# Mutating a minibinder against a Plantibacter WXG100 protein

The target is a WXG100 family type VII secretion target from Plantibacter.

Target sequence: MAVDYDSWTMGSWSPQTAEEALAVLEARARCVQAVLSALDTGIAGFVRSRSGLDWVGPAALEFSWAADDLVRQLREASSALDEALRRSRGAASAISAGIDG

Starting binder: DDDDDDDDDDDDRRRRRQQIIQLRRQARAVENFADLIRQDSDAIDRGIRRKLLKAMRKFIRIPRRLEDELEDDLEAERD

This is the structural model for those sequences.
Amino acid sequence: MAVDYDSWTMGSWSPQTAEEALAVLEARARCVQAVLSALDTGIAGFVRSRSGLDWVGPAALEFSWAADDLVRQLREASSALDEALRRSRGAASAISAGIDG
Amino acid sequence: DDDDDDDDDDDDRRRRRQQIIQLRRQARAVENFADLIRQDSDAIDRGIRRKLLKAMRKFIRIPRRLEDELEDDLEAERD
């Protein structure tokens, strides 16, 4: 027999708390999706607009290396956002399954 | 018909100035990325955000150094 009036102390989620967690996860997934989309669009625009080989010399090489490193870091951030999105969706699915519906 | 020295030098200076303007534009795009990432800090892991902001900070300094080098080159051109 489970005592329901203090389910918080049992570490299990009440349906209300699970619905609140689901809403938070879905809102976070929406935010992550928006950031991911903006980031990917911005990376593509950055790569296109850096066409530049309008100059030569050590400064142009330094710019090119720093831009390549930045693009690599931006792509790693995009991949991390995609993984975070997958984790949020997985957590939401697990909570939904526990609620039974 | 003297399109040798001064005209070429003026075109080079204009071209280098356009390069600096484009570099500053790209640095502002990077600042927009940084604002986007800071706006939703829960969406990105803290370590990844820190590495990305570090790379953005390193990149942003390059247009300033290029502008300084361009002005030094223009002054250091053989007198």

Every structure and outcome here is a computer prediction, and none has been confirmed by experiment.

## 1. M56H

Binder M56, in helix 2, only grazes target L70 and L74. With M56H, predicted binding suffers badly. The model finds no reliable placement for the mutant, perhaps because a rigid, polar ring fits poorly beside these leucines. M56 stays.

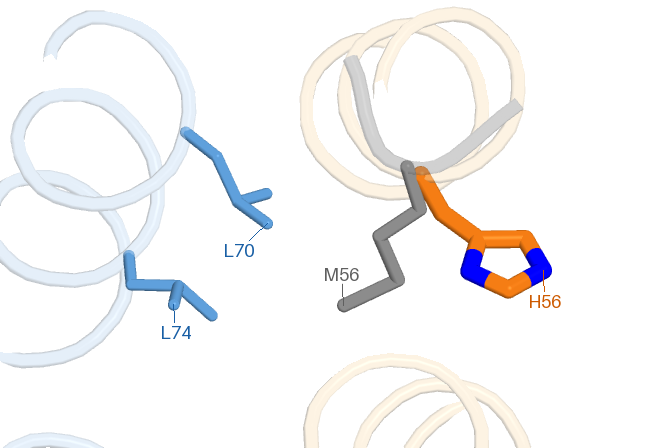
M56H overlaid on the parent's pose near target L70 and L74, with the old side chain gray, the new one orange and target residues blue. Each close-up shows one of several predicted models, with close polar atoms joined by dashes; the text goes by what most predictions agree on, which may be fewer bonds.

## 2. L52F

Binder L52, also in helix 2, rests against target Q73 and L74. Checked in silico, L52F looks like a major downgrade. No convincing complex emerges. Phenylalanine is still hydrophobic, so its size or shape is the likely problem.

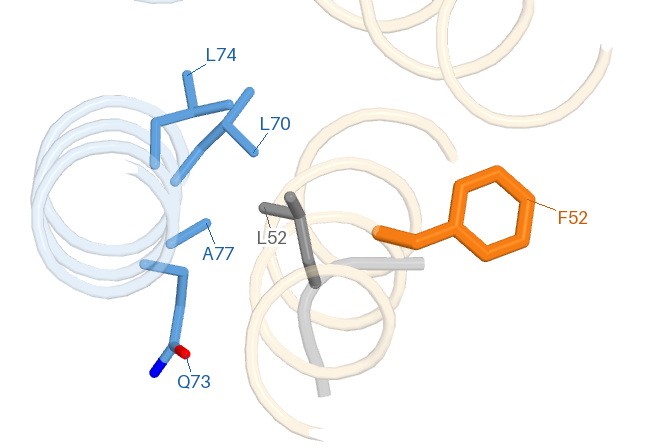
L52F overlaid on the parent's pose beside target L70, Q73, L74 and A77.

## 3. F59H

Binder F59 reaches from helix 2 into a patch formed by target F46, F63, A66, A67 and L70. Versus the parent sequence, F59H is predicted to bind far worse. Its placement becomes uncertain. Histidine's smaller, more polar ring probably cannot fill this greasy patch as well.

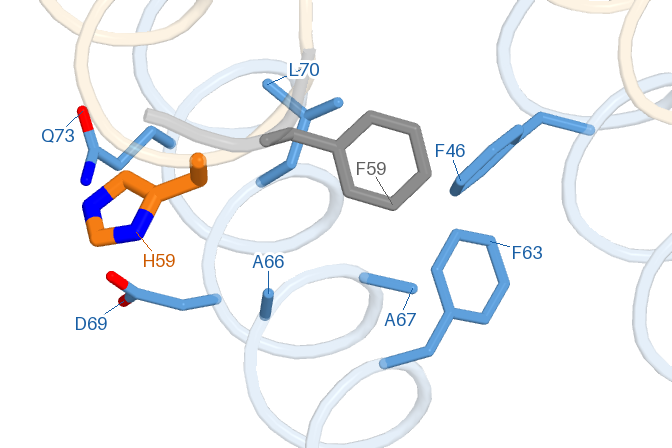
F59H among target F46, F63, A66, A67 and L70.

## 4. L36A and S41A

Binder L36, in helix 1, sits against target V35 and A38, while S41, in the binder's loop, has no consistent partner. The pair L36A and S41A is likely a large setback, and the model cannot settle on a bound pose. Losing the leucine's hydrophobic bulk is a plausible cause, but neither mutation is tested alone.

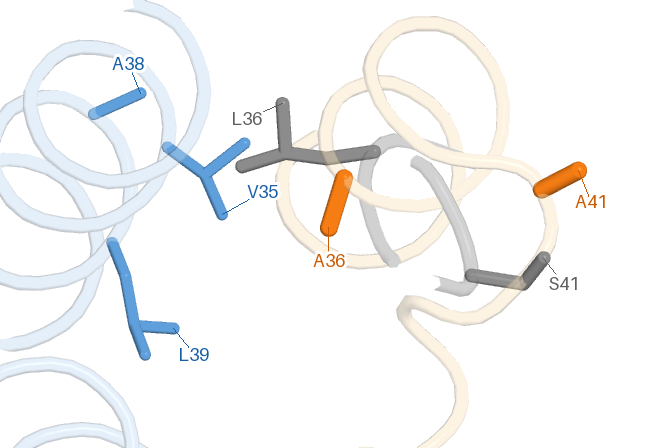
L36A and S41A overlaid on the parent's pose, with target V35, A38 and L39.

## 5. D40N

Binder D40, in the loop, brushes target C31, V32 and V35. Under D40N, the interface is predicted to become stronger. N40 settles against target V35. Asparagine keeps aspartate's size without its charge, which should make it cheaper to tuck against a nonpolar surface. This mutant becomes the parent sequence.

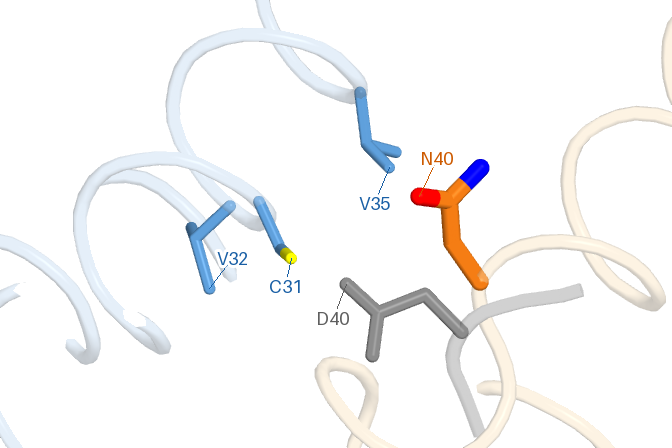
D40N beside target C31, V32 and V35.

## 6. F33L

Binder F33, in helix 1, lies against target L39, G42 and L74. With F33L, predicted binding improves. L33 contacts target A38 and L39, and helix 1 adjusts elsewhere: binder R16 meets target W55, and binder Q19 gains contact with target L53 and a hydrogen bond to D54. Some other contacts lapse, but the smaller side chain may let the helix seat better overall. F33L is carried forward.

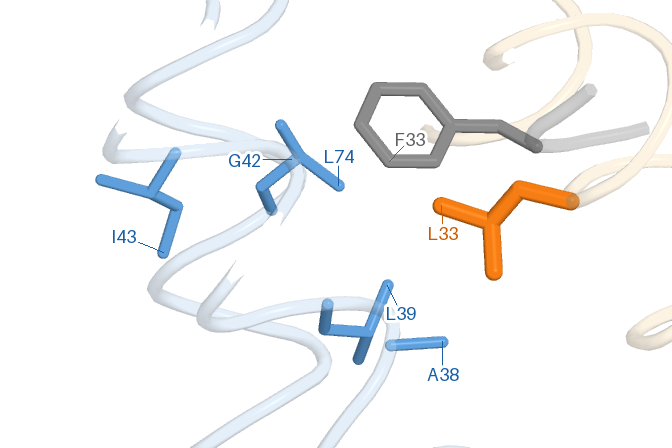
F33L with target A38, L39, G42 and L74.

## 7. R16I

Binder R16, in helix 1, now leans on W55 in the target's loop. In silico, R16I looks like a downgrade. I16 has no lasting target contact, and binder Q19 loses its hydrogen bond to target D54. Isoleucine may be too short, and it lacks the positive charge that lets arginine interact favorably with an aromatic face. R16 stays.

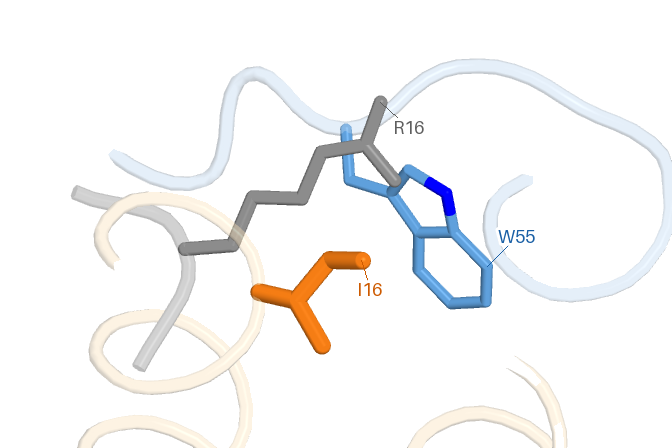
R16I near target W55.

## 8. A55S and F59Y

In helix 2, binder A55 touches target L70 and Q73, and binder F59 contacts target F46, F63, A67 and L70. Versus the parent sequence, the mutant with A55S and F59Y is predicted to bind better.

S55 keeps alanine's contacts and adds hydrogen bonds to target D69 and the backbone of L70. Y59 keeps phenylalanine's contacts and also reaches target A66. Both add a hydroxyl while preserving the original framework, which may let them extend the interface without disrupting it. Their contributions cannot be separated, and both join the parent sequence.

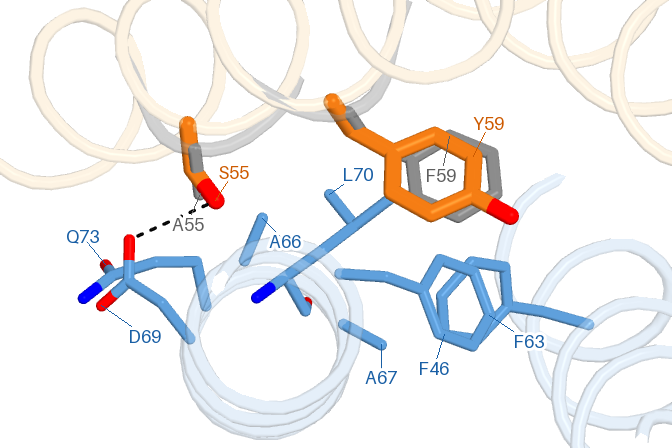
A55S and F59Y with target F46, F63, A66, A67, D69, L70 and Q73.

## 9. Q22V and M56L

Binder Q22, in helix 1, skims target S49, and binder M56 skims target L70 and L74. Together, Q22V and M56L are likely a setback. V22 picks up target L53 and L56 remains peripheral, while binder R16 loses target W55. That loss may outweigh the new packing, though either mutation could be responsible. Neither is kept.

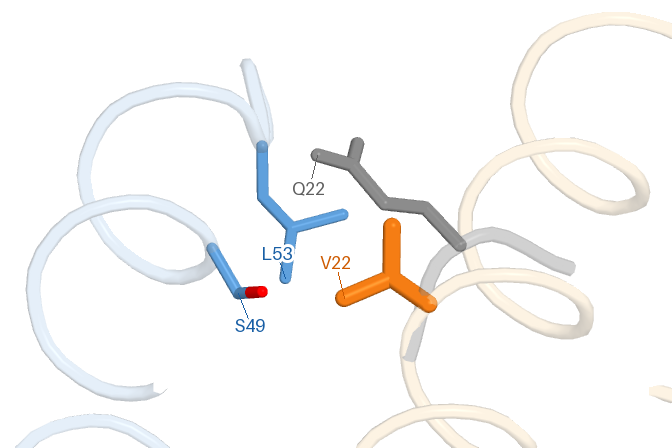
Q22V near target S49 and L53.

## 10. Q19R

Binder Q19, in helix 1, nestles against target L53 and W55 and hydrogen-bonds to D54. Under Q19R, the modelled interface becomes much weaker. R19 retains only target W55, forming no salt bridge with D54 despite their opposite charges. Glutamine's length and amide seem better matched to this loop.

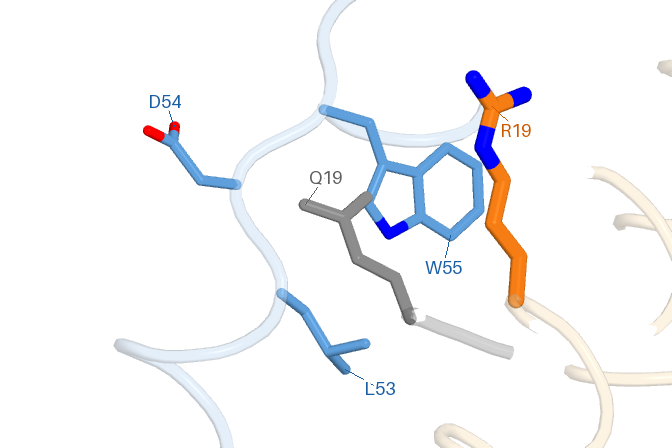
Q19R beside target L53, D54 and W55.

## 11. I62L

Binder I62, in helix 2, meets target E62 and F63. With I62L, predicted binding suffers. Leucine keeps both partners, but binder S55 loses its packing and hydrogen bond with target L70. Moving the side chain's branch point may nudge the helix out of position.

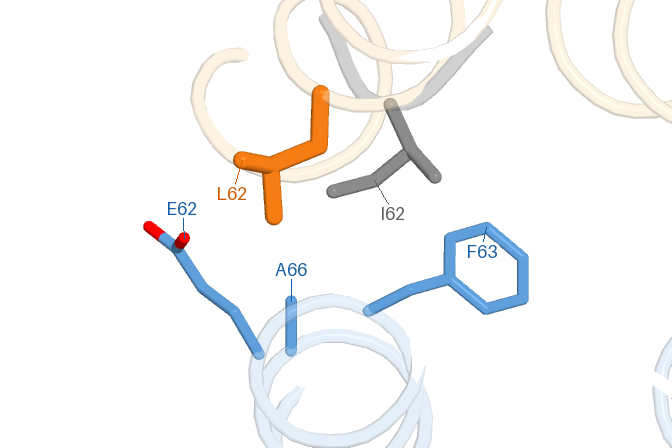
I62L with target E62, F63 and A66.

## 12. R16F

R16F puts an aromatic ring where the binder's arginine meets target W55. Checked in silico, it looks like a steep downgrade. F16 still touches that tryptophan, but neighboring binder R15 loses its salt bridge to target D54. Contact with the ring alone is apparently not enough.

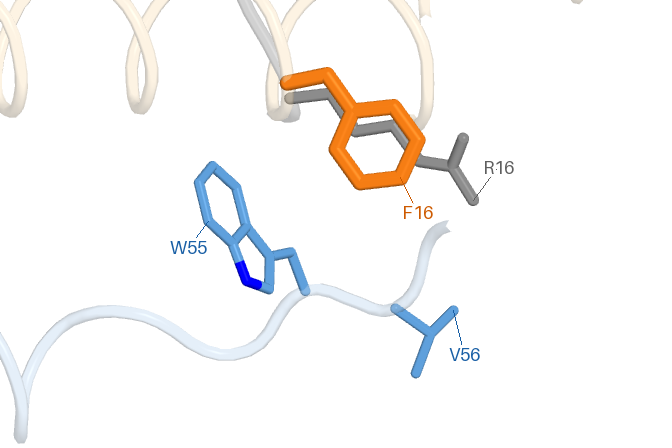
R16F near target W55 and V56.

## 13. L52F

L52F is now tried in the updated parent sequence, where binder L52 still contacts target Q73 and L74. Versus that parent, it is predicted to bind far worse. Again there is no dependable pose, reinforcing the idea that this site has little room for a ring.

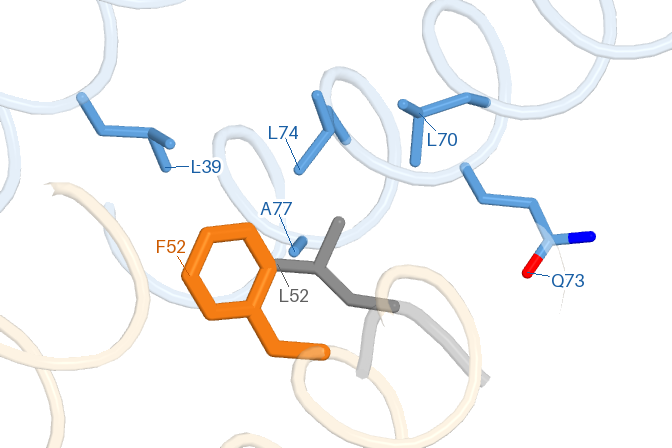
L52F among target L39, L70, Q73, L74 and A77.

## 14. E69W

Binder E69, in helix 2, contacts target G57 and A59 and hydrogen-bonds to the backbone of A59. E69W is likely a major setback. W69 keeps only the packing against target A59, and binder R15 and R16 lose their hold on the target's loop. Glutamate probably caps an exposed backbone NH at the start of a target helix, which tryptophan cannot do.

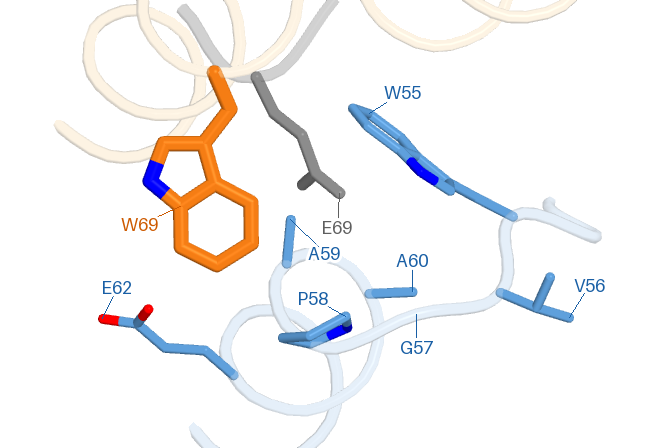
E69W beside target G57, P58 and A59.

## 15. R16E

R16E reverses the charge of the binder residue lying against target W55. Under this mutation, the interface is expected to become far weaker. E16 still reaches the tryptophan, but the salt bridge from binder R15 to target D54 disappears. A negative charge probably suits neither the aromatic face nor the nearby aspartate.

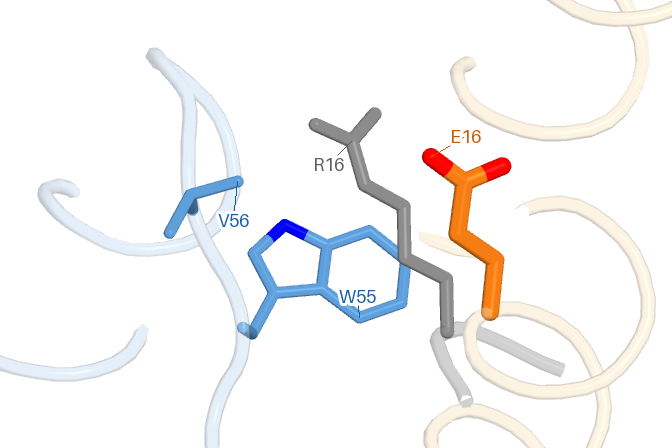
R16E near target W55 and V56.

## 16. Q19A

Q19A trims the binder side chain that contacts target L53, D54 and W55. Predicted binding suffers severely. Like arginine at this position, alanine keeps only target W55. That both a longer and a shorter replacement lose the same partners suggests a specific fit for glutamine.

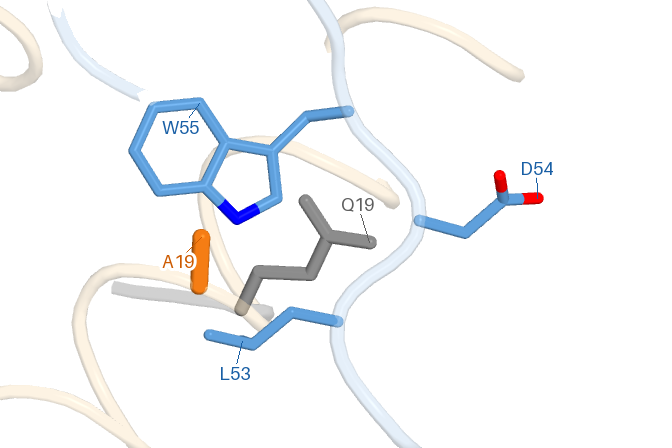
Q19A beside target L53, D54 and W55.

## 17. L33F

Binder L33 rests on target A38 and L39, and L33F restores the starting residue. In silico, this looks like a large downgrade. F33 regains target G42 and L74, but binder R16 loses target W55 and binder S55 loses its hydrogen bond to target L70. Mirroring mutant 6, the bigger ring seems to gain local contact at the expense of the wider fit.

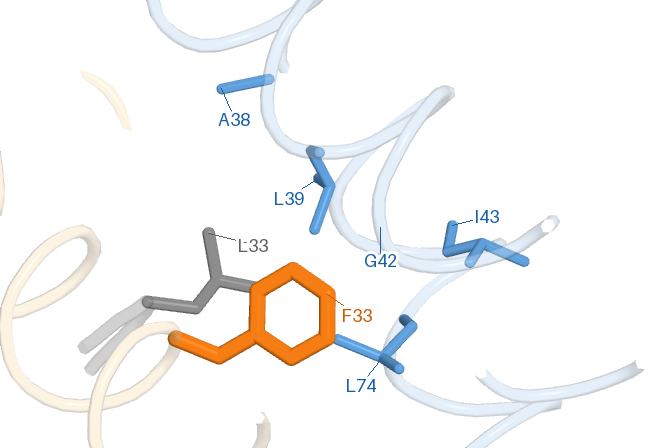
L33F with target A38, L39, G42 and L74.

## 18. R16W

R16W offers target W55 another tryptophan in place of the binder's arginine. Versus the parent sequence, it is predicted to bind much worse. The tryptophans touch, but binder R15 again loses its salt bridge to target D54. Every replacement tried here removes the positive charge, which may be what matters, although arginine's shape could also contribute.

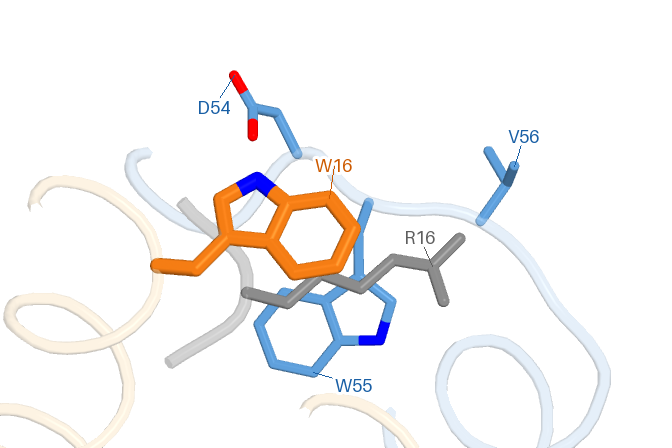
R16W near target D54, W55 and V56.

## What this target wants

The best design is mutant 8, carrying F33L, D40N, A55S and F59Y. It is predicted to bind far better than the starting binder, with a confidently modelled interface.

Final binder: DDDDDDDDDDDDRRRRRQQIIQLRRQARAVENLADLIRQNSDAIDRGIRRKLLKSMRKYIRIPRRLEDELEDDLEAERD

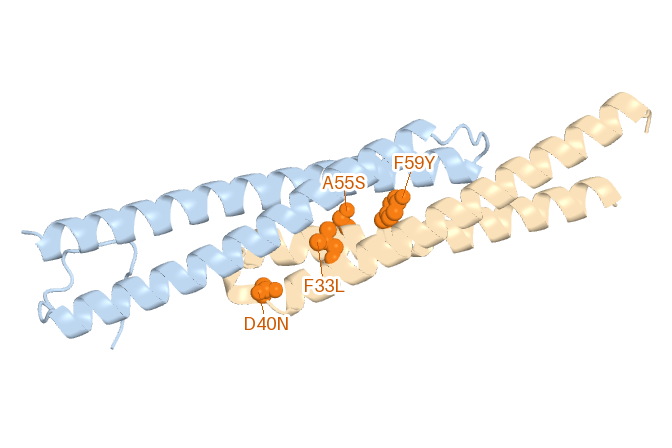
The final complex, with the target pale blue, the binder pale orange and side chains that differ from the start as orange spheres.

Along the target's helices, the predictions favor closely sized hydrophobic side chains. Binder position 59 suits a large aromatic against target F46, F63 and L70, with tyrosine favored alongside a hydrogen-bonding serine at 55. Binder positions 33 and 52 prefer leucine to phenylalanine, 62 prefers isoleucine to leucine, and 40 prefers neutral asparagine to aspartate. Binder L36 and M56 are worth keeping, though the evidence there is thinner.

Around the target's loop, the predictions favor specific polar residues: binder R16 against target W55, binder Q19 across target L53 to W55, and binder E69 at the backbone of target A59. The untested binder R15 supplies a salt bridge to target D54.

Avoid histidine at binder positions 56 and 59, and avoid trading those polar residues for hydrophobic bulk. In these models, a mutation that keeps or adds a local contact can still weaken the interface as a whole.